A tryptophan flanked by two arginines marked this site on the ribonuclease P protein component from Verrucomicrobiaceae. The binder was an antibody Fv, numbered here sequentially along each chain. Nothing was measured, and every structure and outcome below was computed.

Target sequence: MRLPAARRLRSSSEFARVRAEGTSVSGKFVIVNALRHPDGGLWRSGVITSRKVGGAVQRNLARRRLREIIRQSAIQDGVWVVTVARWRILEASYEELKQDWMRAARRARILQQEAAVPGTP

Starting binder: VH: EVQLVESGGDLVKPGGSLKLSCAASGFTFSAGAMSWVRQTPDKRLEWVATIFLVYNVSYYPDSVKGRFTISRDNAKNTLYLQMSSLKSEDSAMYYCARKNRYYDGDLHYWGQGTLVTVSA VL: DIVMTQSPSSLTVTAGEKVTMSCTSSQSLLDEYDPDYYVTWYQQKPGQPPKVLIYWNTKRASGVPDRFTGSGSGTDFTLTISSVQAEDLAVYYCQNDDRGRLTFGGGTKLELK

This is the structural model for those sequences.
Amino acid sequence: MRLPAARRLRSSSEFARVRAEGTSVSGKFVIVNALRHPDGGLWRSGVITSRKVGGAVQRNLARRRLREIIRQSAIQDGVWVVTVARWRILEASYEELKQDWMRAARRARILQQEAAVPGTP
Amino acid sequence: EVQLVESGGDLVKPGGSLKLSCAASGFTFSAGAMSWVRQTPDKRLEWVATIFLVYNVSYYPDSVKGRFTISRDNAKNTLYLQMSSLKSEDSAMYYCARKNRYYDGDLHYWGQGTLVTVSA
Amino acid sequence: DIVMTQSPSSLTVTAGEKVTMSCTSSQSLLDEYDPDYYVTWYQQKPGQPPKVLIYWNTKRASGVPDRFTGSGSGTDFTLTISSVQAEDLAVYYCQNDDRGRLTFGGGTKLELK
């Protein structure tokens, strides 16, 4: 259930490309940057914490919560996603952060369509 | 409807202690941040303390650090400010305040204040 | 710590005039990744606690008239009242929020002739 290495953005150039070329959607606690990659392939993500979030402990907690939300999400393949934690993320409960991220991700049109009733295969 | 009601302001001598309360209604202490802000007689607004409820982390300006402690009792839905080693410059109207935690990002809530006077 | 310096300390104007007041931070509030500024403008009328007018530098709080506009970037932030009304008599404060540490400007008192 952990996010495998193939699902992570790794280099500063990959992060910079998503910010420069992608679509940006702002929420209250996050900014979602998404770049649709023409090659398809696996979706990949990364998390950035602004220095304004706080010290190392607070930034690590914010990253951990965002990575869990992203891991549980249904992102379309072929998308590179960079999530920025905003200054007030420390005010958010996990559920508020999840809803904020999901709202931003829907507006960026990067989520798979949700079925009304999940079927058994 | 959100309401904040401060209490516990009093006349105290320098070096004394006082505990302020802020009774909250219309929401629970599950998330967000709450602050104490004081207004001195010259109408300046001065931040006193902030608590982040999810992480239970508190911050203070140097002027009160070590003397004041912000805390809460979730069962009573009440915020506290414990003040010690009070000085004449601590005389002010003390407000309890909460930032809007809804996604639309509007409305900050303030109480009516409780008066603290530090005088010999 | 960030200091917010507000000017002018007072203004006397005629109803219907445009009013501008400023708030300057001691260091840039620009963030590398988050373009928004967490600057709040308050209105405080006599005998009342402060009321939020503008949050996140440019967004009007619910119920705030369109004549109130926030703007600025970097170190320099401005509240503008496009056509002052009699009910706008108040003291106005700017505030920065830096990771839960709040800093207030000294205030601008608006008076009408």
């Amino acid at each position: 259930m952990r996010l495998p290495a193939a699902r992570r953005l790794r280099s500063s150039s990959e992060f910079a490309r998503v910010r420069a070329e992608g679509t940006s959607v702002s929420g209250k606690f996050v900014i979602v940057n998404a770049l649709r990659h023409p090659d398809g392939g696996l979706w990949r993500s990364g998390v950035i914490t602004s220095r304004k979030v706080g010290g190392a402990v607070q930034r690590n907690l914010a990253r951990r919560r965002l990575r869990e939300i992203i891991r549980q999400s249904a992102i379309q393949d072929g998308v590179w996603v960079v999530t920025v934690a905003r200054w007030r993320i420390l005010e958010a409960s996990y559920e508020e952060l999840k809803q904020d991220w999901m709202r931003a991700a829907r507006r960026a049109r990067i989520l798979q369509q949700e079925a009304a009733v999940p079927g058994t295969p | 409807e959100v309401q904040l009601v401060e209490s516990g302001g009093d006349l105290v001598k320098p070096g004394g202690s006082l505990k302020l309360s802020c009774a909250a209604s219309g929401f629970t202490f599950s998330a967000g941040a709450m602050s104490w802000v004081r207004q001195t007689p010259d109408k300046r607004l001065e931040w006193v303390a902030t608590i982040f409820l999810v992480y239970n982390v508190s911050y203070y300006p140097d002027s009160v650090k070590g003397r004041f402690t912000i805390s809460r009792d979730n069962a009573k839905n009440t915020l506290y400010l414990q003040m010690s080693s009070l000085k004449s410059e601590d005389s002010a109207m003390y407000y309890c305040a909460r930032k809007n935690r809804y996604y639309d990002g509007d409305l900050h809530y303030w109480g009516q204040g409780t008066l603290v006077t530090v005088s010999a | 710590d960030i200091v917010m310096t507000q000017s002018p300390s007072s203004l006397t104007v005629t109803a219907g005039e445009k009013v501008t007041m400023s708030c300057t931070s001691s260091q840039s509030l620009l963030d590398e990744y988050d373009p928004d500024y967490y600057v709040t403008w308050y209105q405080q009328k006599p005998g009342q606690p402060p009321k939020v007018l503008i949050y996140w530098n440019t967004k009007r709080a619910s119920g705030v008239p369109d004549r109130f506009t926030g703007s600025g970037s970097g170190t320099d932030f401005t509240l503008t009242i496009s056509s002052v009304q009699a009910e706008d008599l108040a003291v106005y404060y700017c505030q920065n929020d830096d990771r839960g540490r709040l800093t207030f400007g000294g205030g601008t008192k608006l008076e009408l002739k």

In the starting model, the light chain faced the target's R86, W87 and R88. The heavy chain covered the neighbouring L90 and E91, with heavy-chain F52 lying against both and G32 forming a backbone-to-backbone hydrogen bond with E91. Each round mutated the parent, meaning the best design so far.

In round 1, the predicted affinity conferred by light-chain D31N/Y38F trailed that of the parent, which was kept. Phenylalanine still rested on the target's W87 but lacked the hydroxyl that had bonded to R86. Position 31 only grazed the target either way, while light-chain D97 lost its salt bridge to R88. Weaker polar pairing with the arginines probably contributed.

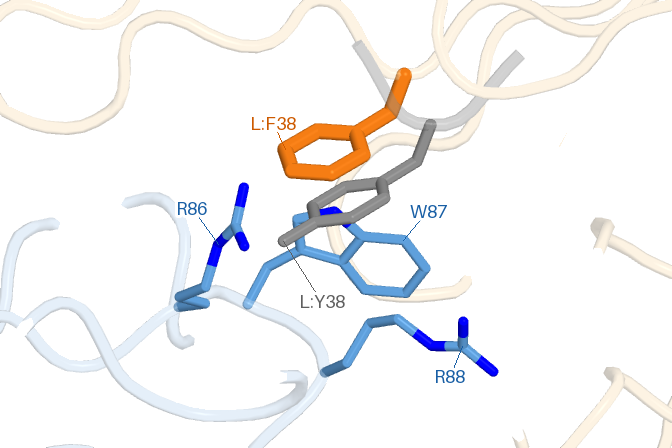
Light-chain Y38F near target R86, W87 and R88, with the old side chain gray, the new one orange and target residues blue. Only one of the repeated predictions is pictured each time, with dashes for its possible hydrogen bonds; the text goes by what most predictions agree on, which may be fewer bonds.

Round 2 combined heavy-chain A33L with light-chain E32N/Y33S, and predicted binding worsened greatly. Light-chain Y33 had packed against the target's R19, I48 and V84, whereas serine hardly reached that surface, and N32 lost a faint contact with R19. The leucine pressed against target E91, offering a carboxylate no polar partner. The variant was dropped, with no single cause established.

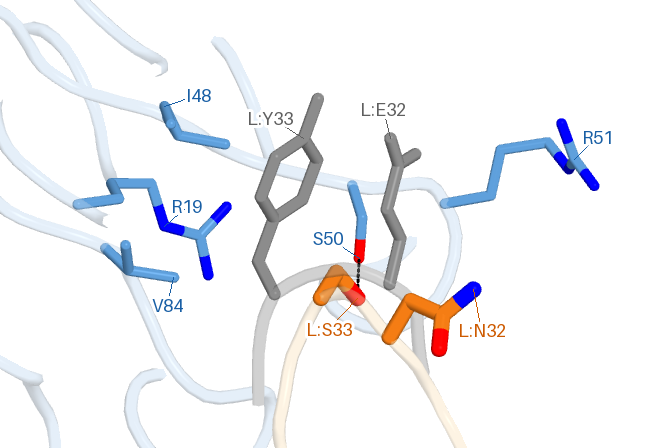
Light-chain E32N/Y33S near target R19, I48 and V84.

When light-chain D34W/W56Y was applied in round 3, predicted binding went down, and the parent stayed. Tryptophan at 34 lay against the target's S26 and R86 but could not replace the aspartate's salt bridge, and light-chain D36 lost its own bridge to R86. Tyrosine at 56 traded packing on target K28 and R86 for a hydrogen bond to R88, apparently too little compensation.

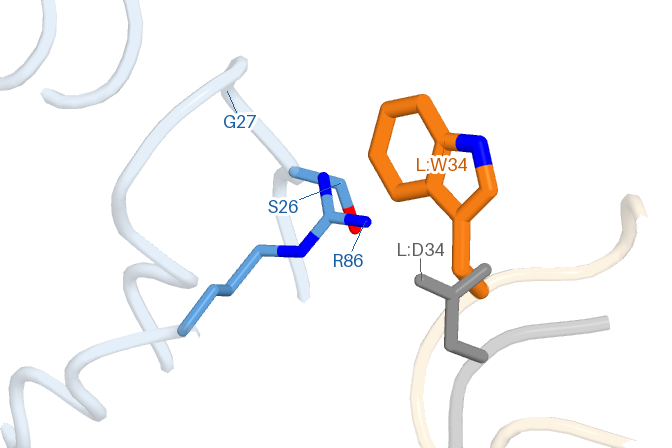
Light-chain D34W near target S26, G27 and R86, with the old binder laid onto the new pose.

In round 4, heavy-chain A33N with light-chain D31T/D36W was a large predicted loss and was discarded. The variant could not be placed reliably on the target, so its contacts were unknown. Of the replaced residues, only D36 had made a substantial interaction, a salt bridge to target R86 that tryptophan cannot form.

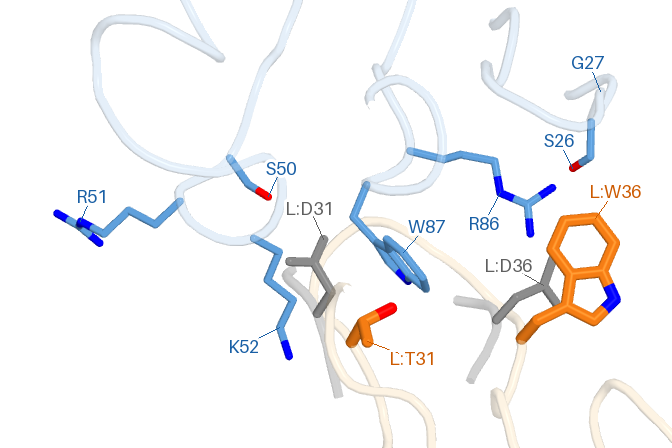
Light-chain D31T/D36W near target S50, K52 and R86.

In round 5, the modelled affinity of heavy-chain F52E with light-chain Y33R fell far below that of the parent, which remained. No dependable binding mode emerged. Both mutations replaced a packed aromatic ring with a charge, and like-charge repulsion was plausible, since F52 had lain beside the target's E91 and Y33 beside its R19.

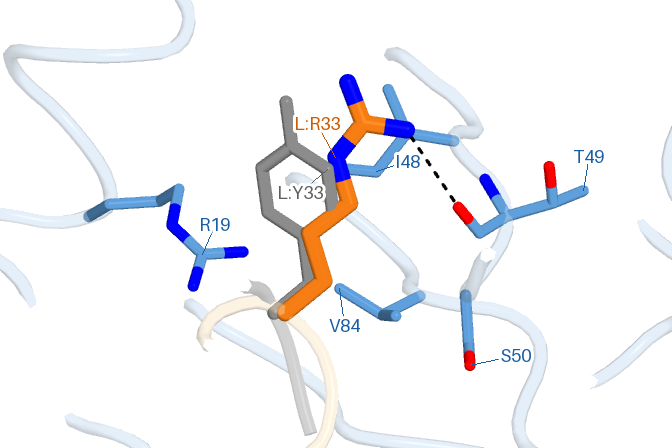
Light-chain Y33R near target R19, I48 and V84.

Round 6 joined heavy-chain Y102N to light-chain D34P/R99A, and predicted binding improved, making this the new parent. Alanine kept the contact with target K52 and added one with W87, while removing a positive charge from a basic neighbourhood. Proline exchanged the salt bridge to R86 for a backbone hydrogen bond. N102 made no lasting contact, but nearby heavy-chain D104 paired with target R88. These changes seemingly outweighed the hydrogen bonds lost by heavy-chain Y55 and light-chain Y38.

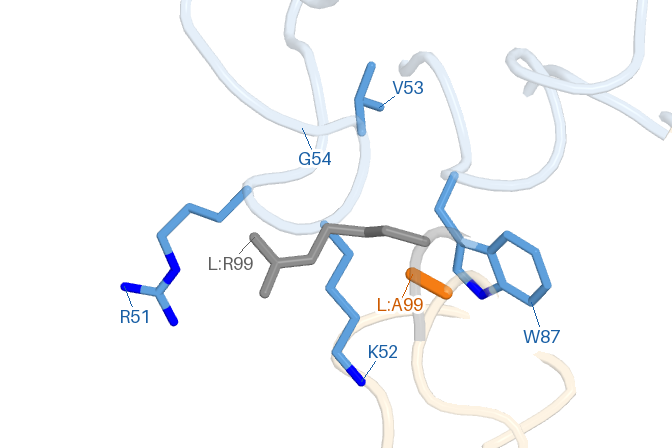
Light-chain R99A near target R51, K52 and W87.

With heavy-chain G32D/F52I/Y55F in round 7, predicted binding dropped sharply, and the parent was retained. The modelled complex was too uncertain to interpret. Aspartate added bulk and negative charge where glycine had bonded to the backbone of target E91. Isoleucine removed the ring that had covered W87, L90 and E91, and phenylalanine removed a hydroxyl near Q58 and L61.

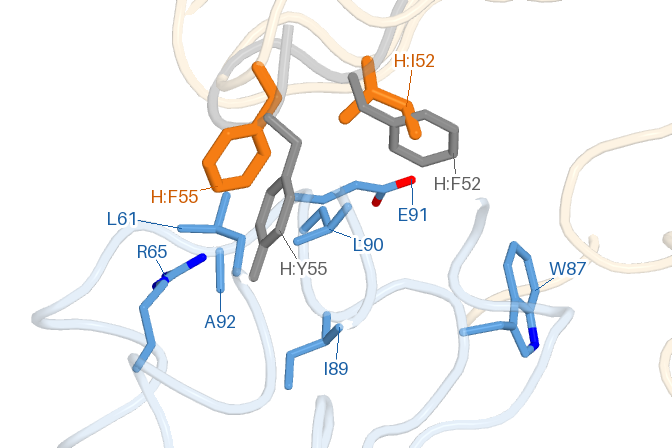
Heavy-chain F52I/Y55F near target L61, W87, L90 and E91.

In round 8, heavy-chain A31D/F52Y was a heavy loss for predicted binding and was set aside. Alanine had only brushed the target's E91, S93 and E96, but aspartate brought a like charge close to E96. Tyrosine preserved the packing on L90 and E91 while losing W87. Either repulsion or a poorer fit of the ring could have been responsible.

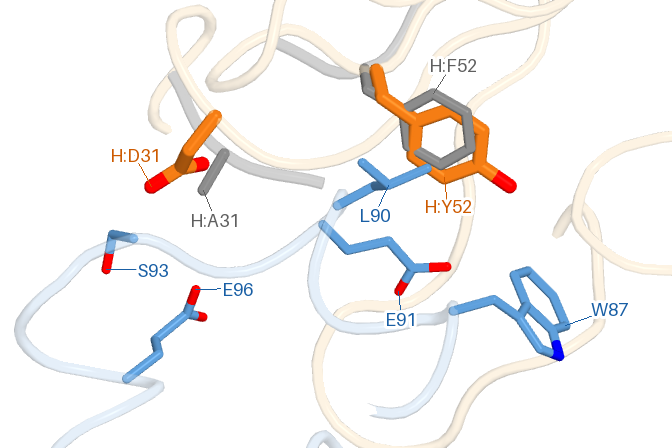
Heavy-chain A31D/F52Y near target W87, L90, E91 and E96.

In round 9, the computed affinity of heavy-chain A31N/V54P was lower than the parent's, so neither mutation was kept. Asparagine stayed as peripheral as alanine, and proline sat against target E91 and A92 where valine had made only glancing contacts. However, heavy-chain K99 lost a salt bridge to E91, which may have mattered more than the added packing.

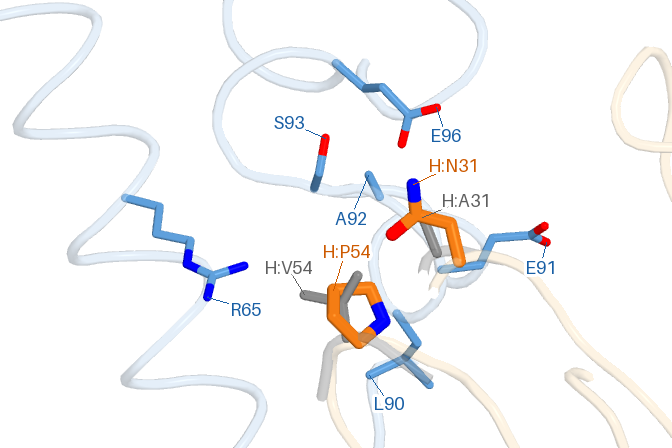
Heavy-chain A31N/V54P near target E91, A92, S93 and E96.

Round 10 introduced light-chain E32D/P34D, and predicted binding held about level, leaving the parent in place. D34 restored the salt bridge to target R86 in place of proline's backbone bond, and D32 gained a backbone hydrogen bond to R19 where glutamate had been idle. The tie suggested that either way of holding R86 could serve.

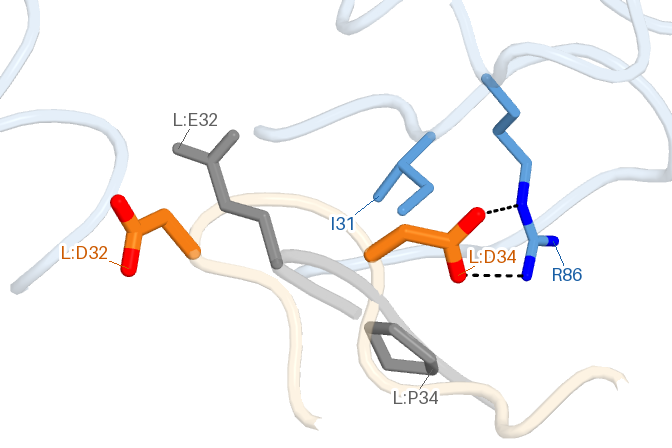
Light-chain E32D/P34D near target I31 and R86.

When heavy-chain A33S and light-chain A61D were applied in round 11, predicted binding went up, and both were carried forward. Alanine at 33 had made no steady contact, but serine engaged target E91 through both backbone and side-chain hydrogen bonds. A small hydroxyl suits a carboxylate at close quarters, making serine the likelier contributor. Position 61 remained out of contact, although its new charge might have complemented the basic target from a distance.

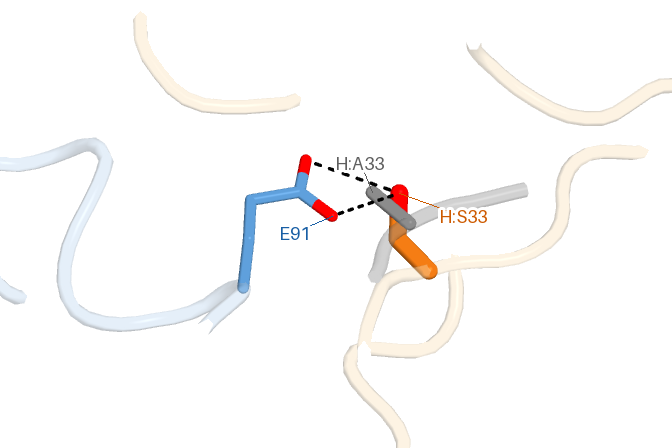
Heavy-chain A33S beside target E91.

In round 12, heavy-chain Y55T with light-chain D98E was a large predicted loss, and the parent stood. The tyrosine had spread across the target's Q58, L61, A62, I89 and L90, whereas threonine merely brushed L61. Glutamate preserved the aspartate's salt bridge to target K52, so the uncovered, largely hydrophobic patch was the more probable cause.

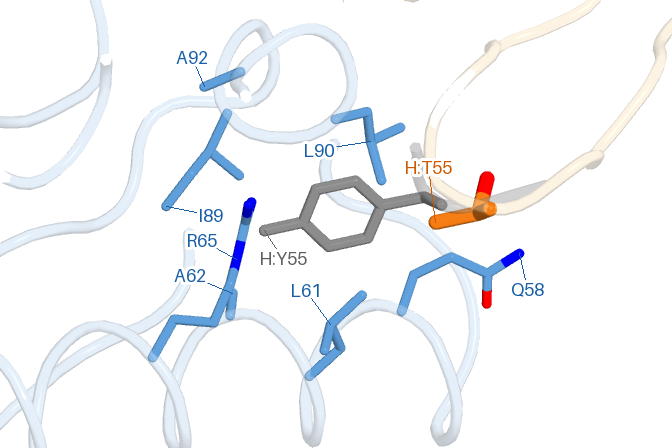
Heavy-chain Y55T near target Q58, L61, A62, I89 and L90.

In round 13, the predicted affinity of heavy-chain A31I with light-chain E32T lagged far behind that of the parent, which was kept. Isoleucine, like alanine, only skimmed target E91, S93 and E96, and position 32 had no steady contact before or after. Heavy-chain D104 slipped off target K28, but the contacts did not explain so large a drop.

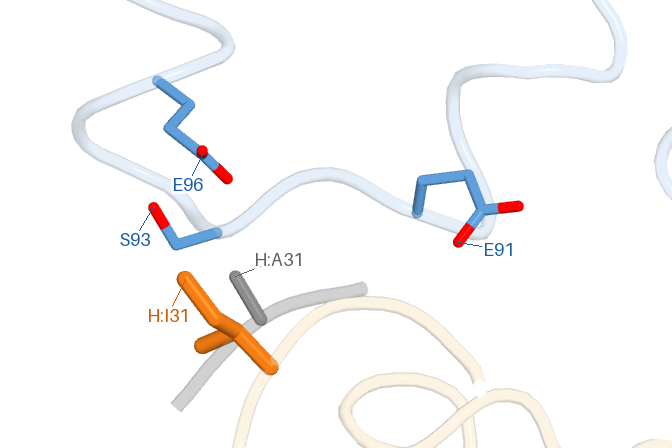
Heavy-chain A31I near target E91, S93 and E96.

Round 14 tested heavy-chain S30H/G32E/S33Y, and predicted binding worsened severely, so the parent continued. No trustworthy complex was obtained. S30 had only grazed target S93, but G32 and S33 had both been hydrogen-bonded to E91. Larger residues probably crowded this close approach, and glutamate could also have repelled E91.

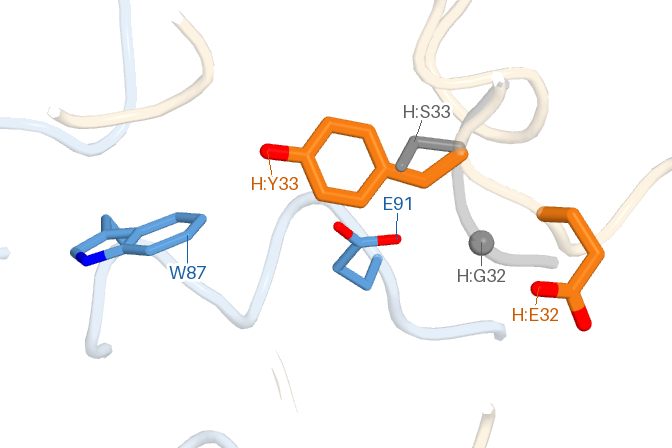
Heavy-chain G32E/S33Y near target W87 and E91, with the variant laid onto the parent's pose.

With heavy-chain D106G and light-chain Y33N in round 15, predicted binding rose, and the variant became the parent. Asparagine kept tyrosine's contact with target I31 but gave up R19 and V84, showing that the ring was dispensable here. Position 106 had no steady contact in either form, yet its loop engaged differently. Heavy-chain R101 released the target's K28 and E91, while Y103 settled against F29 and E91 and bonded to the E91 backbone. Glycine's flexibility may have allowed this shift.

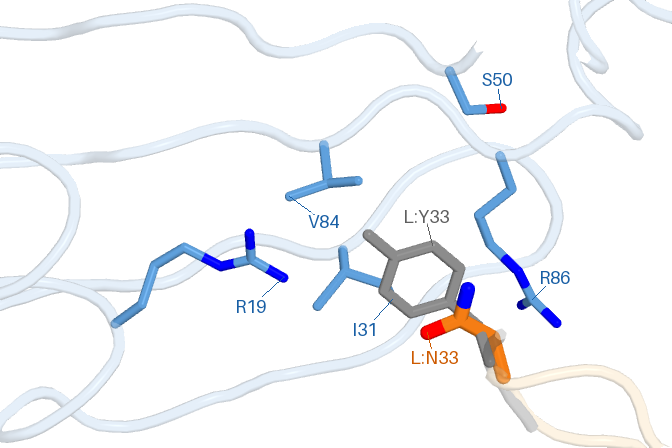
Light-chain Y33N near target R19, I31 and V84.

In round 16, heavy-chain G32L/Y55F was a steep loss for predicted binding and was not kept. Its position on the target was uncertain. Phenylalanine could not make tyrosine's hydrogen bond to target R65, and leucine placed a bulky side chain where glycine had met the E91 backbone.

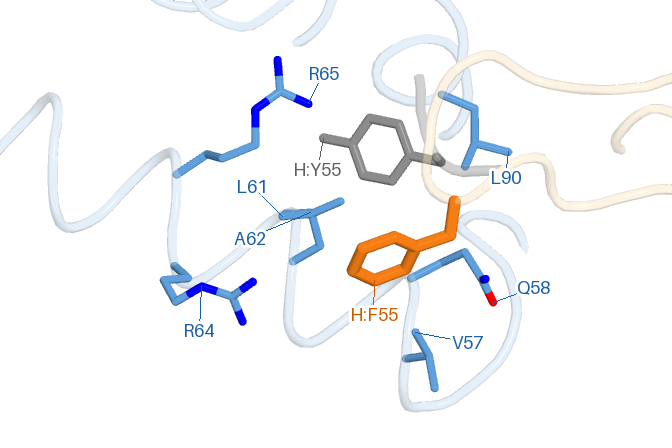
Heavy-chain Y55F near target Q58, L61, R65 and L90, with the variant laid onto the parent's pose.

In round 17, the modelled affinity of heavy-chain G32N with light-chain D97S/A99G fell far short of the parent's, and the parent was retained. Again no reliable complex formed. The light-chain mutations trimmed side chains that had touched target W87 and, for A99, also K52. Asparagine added a side chain at the backbone contact with E91.

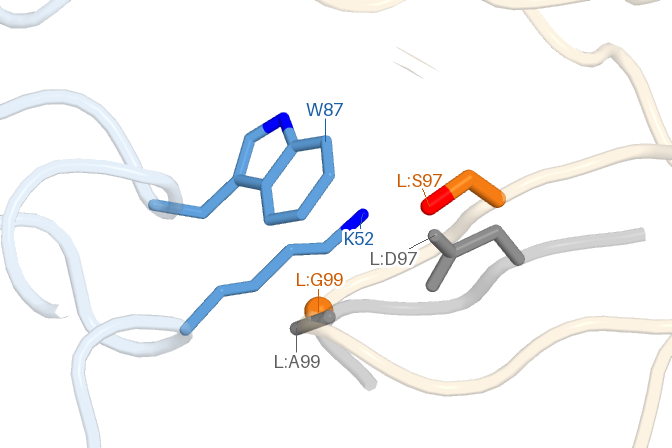
Light-chain D97S/A99G near target K52 and W87.

The best design was therefore that of round 15, carrying heavy-chain A33S/Y102N/D106G and light-chain Y33N/D34P/A61D/R99A. Its interface was modelled with confidence, and its predicted binding far exceeded that of the starting antibody.

Final binder: VH: EVQLVESGGDLVKPGGSLKLSCAASGFTFSAGSMSWVRQTPDKRLEWVATIFLVYNVSYYPDSVKGRFTISRDNAKNTLYLQMSSLKSEDSAMYYCARKNRNYDGGLHYWGQGTLVTVSA VL: DIVMTQSPSSLTVTAGEKVTMSCTSSQSLLDENPPDYYVTWYQQKPGQPPKVLIYWNTKRDSGVPDRFTGSGSGTDFTLTISSVQAEDLAVYYCQNDDAGRLTFGGGTKLELK

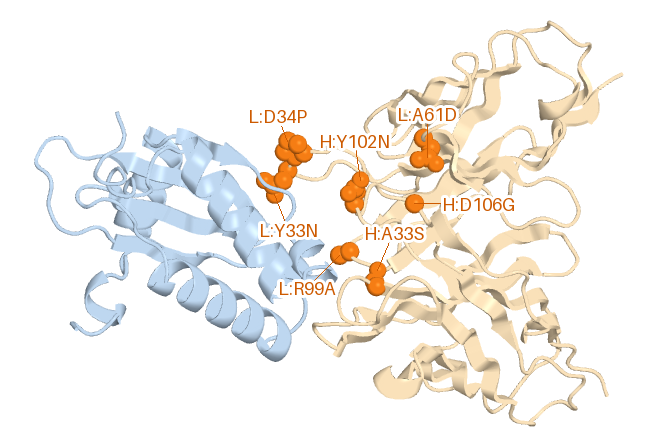
The final complex, with the target pale blue, the binder pale orange and side chains that differ from the start shown as orange spheres.

The predictions favored a close, polar grip on the target's E91, with glycine at heavy-chain 32, a small hydroxyl at 33 and a lysine at 99 to pair with the carboxylate. Every variant that replaced that glycine lost a reliable binding mode, although each carried other mutations too. Aromatic residues surrounded this centre: heavy-chain F52 on target L90 and E91, Y55 across the L61 patch with its hydroxyl reaching R65, and Y103 against F29, E91 and E96.

On the basic side of the site, the predictions favored neutral or acidic light-chain residues. Y38 and W56 lay against target R88, while Y38, D97 and the small A99 enclosed W87. An acid at 98 paired with K52, and either proline or aspartate at 34 could hold R86. The changes to avoid, all inferred from combined mutations, were added bulk at heavy-chain 31 to 33, acids beside target E91 or E96, positive charge facing its basic residues, and loss of the rings at heavy-chain 52 and 55.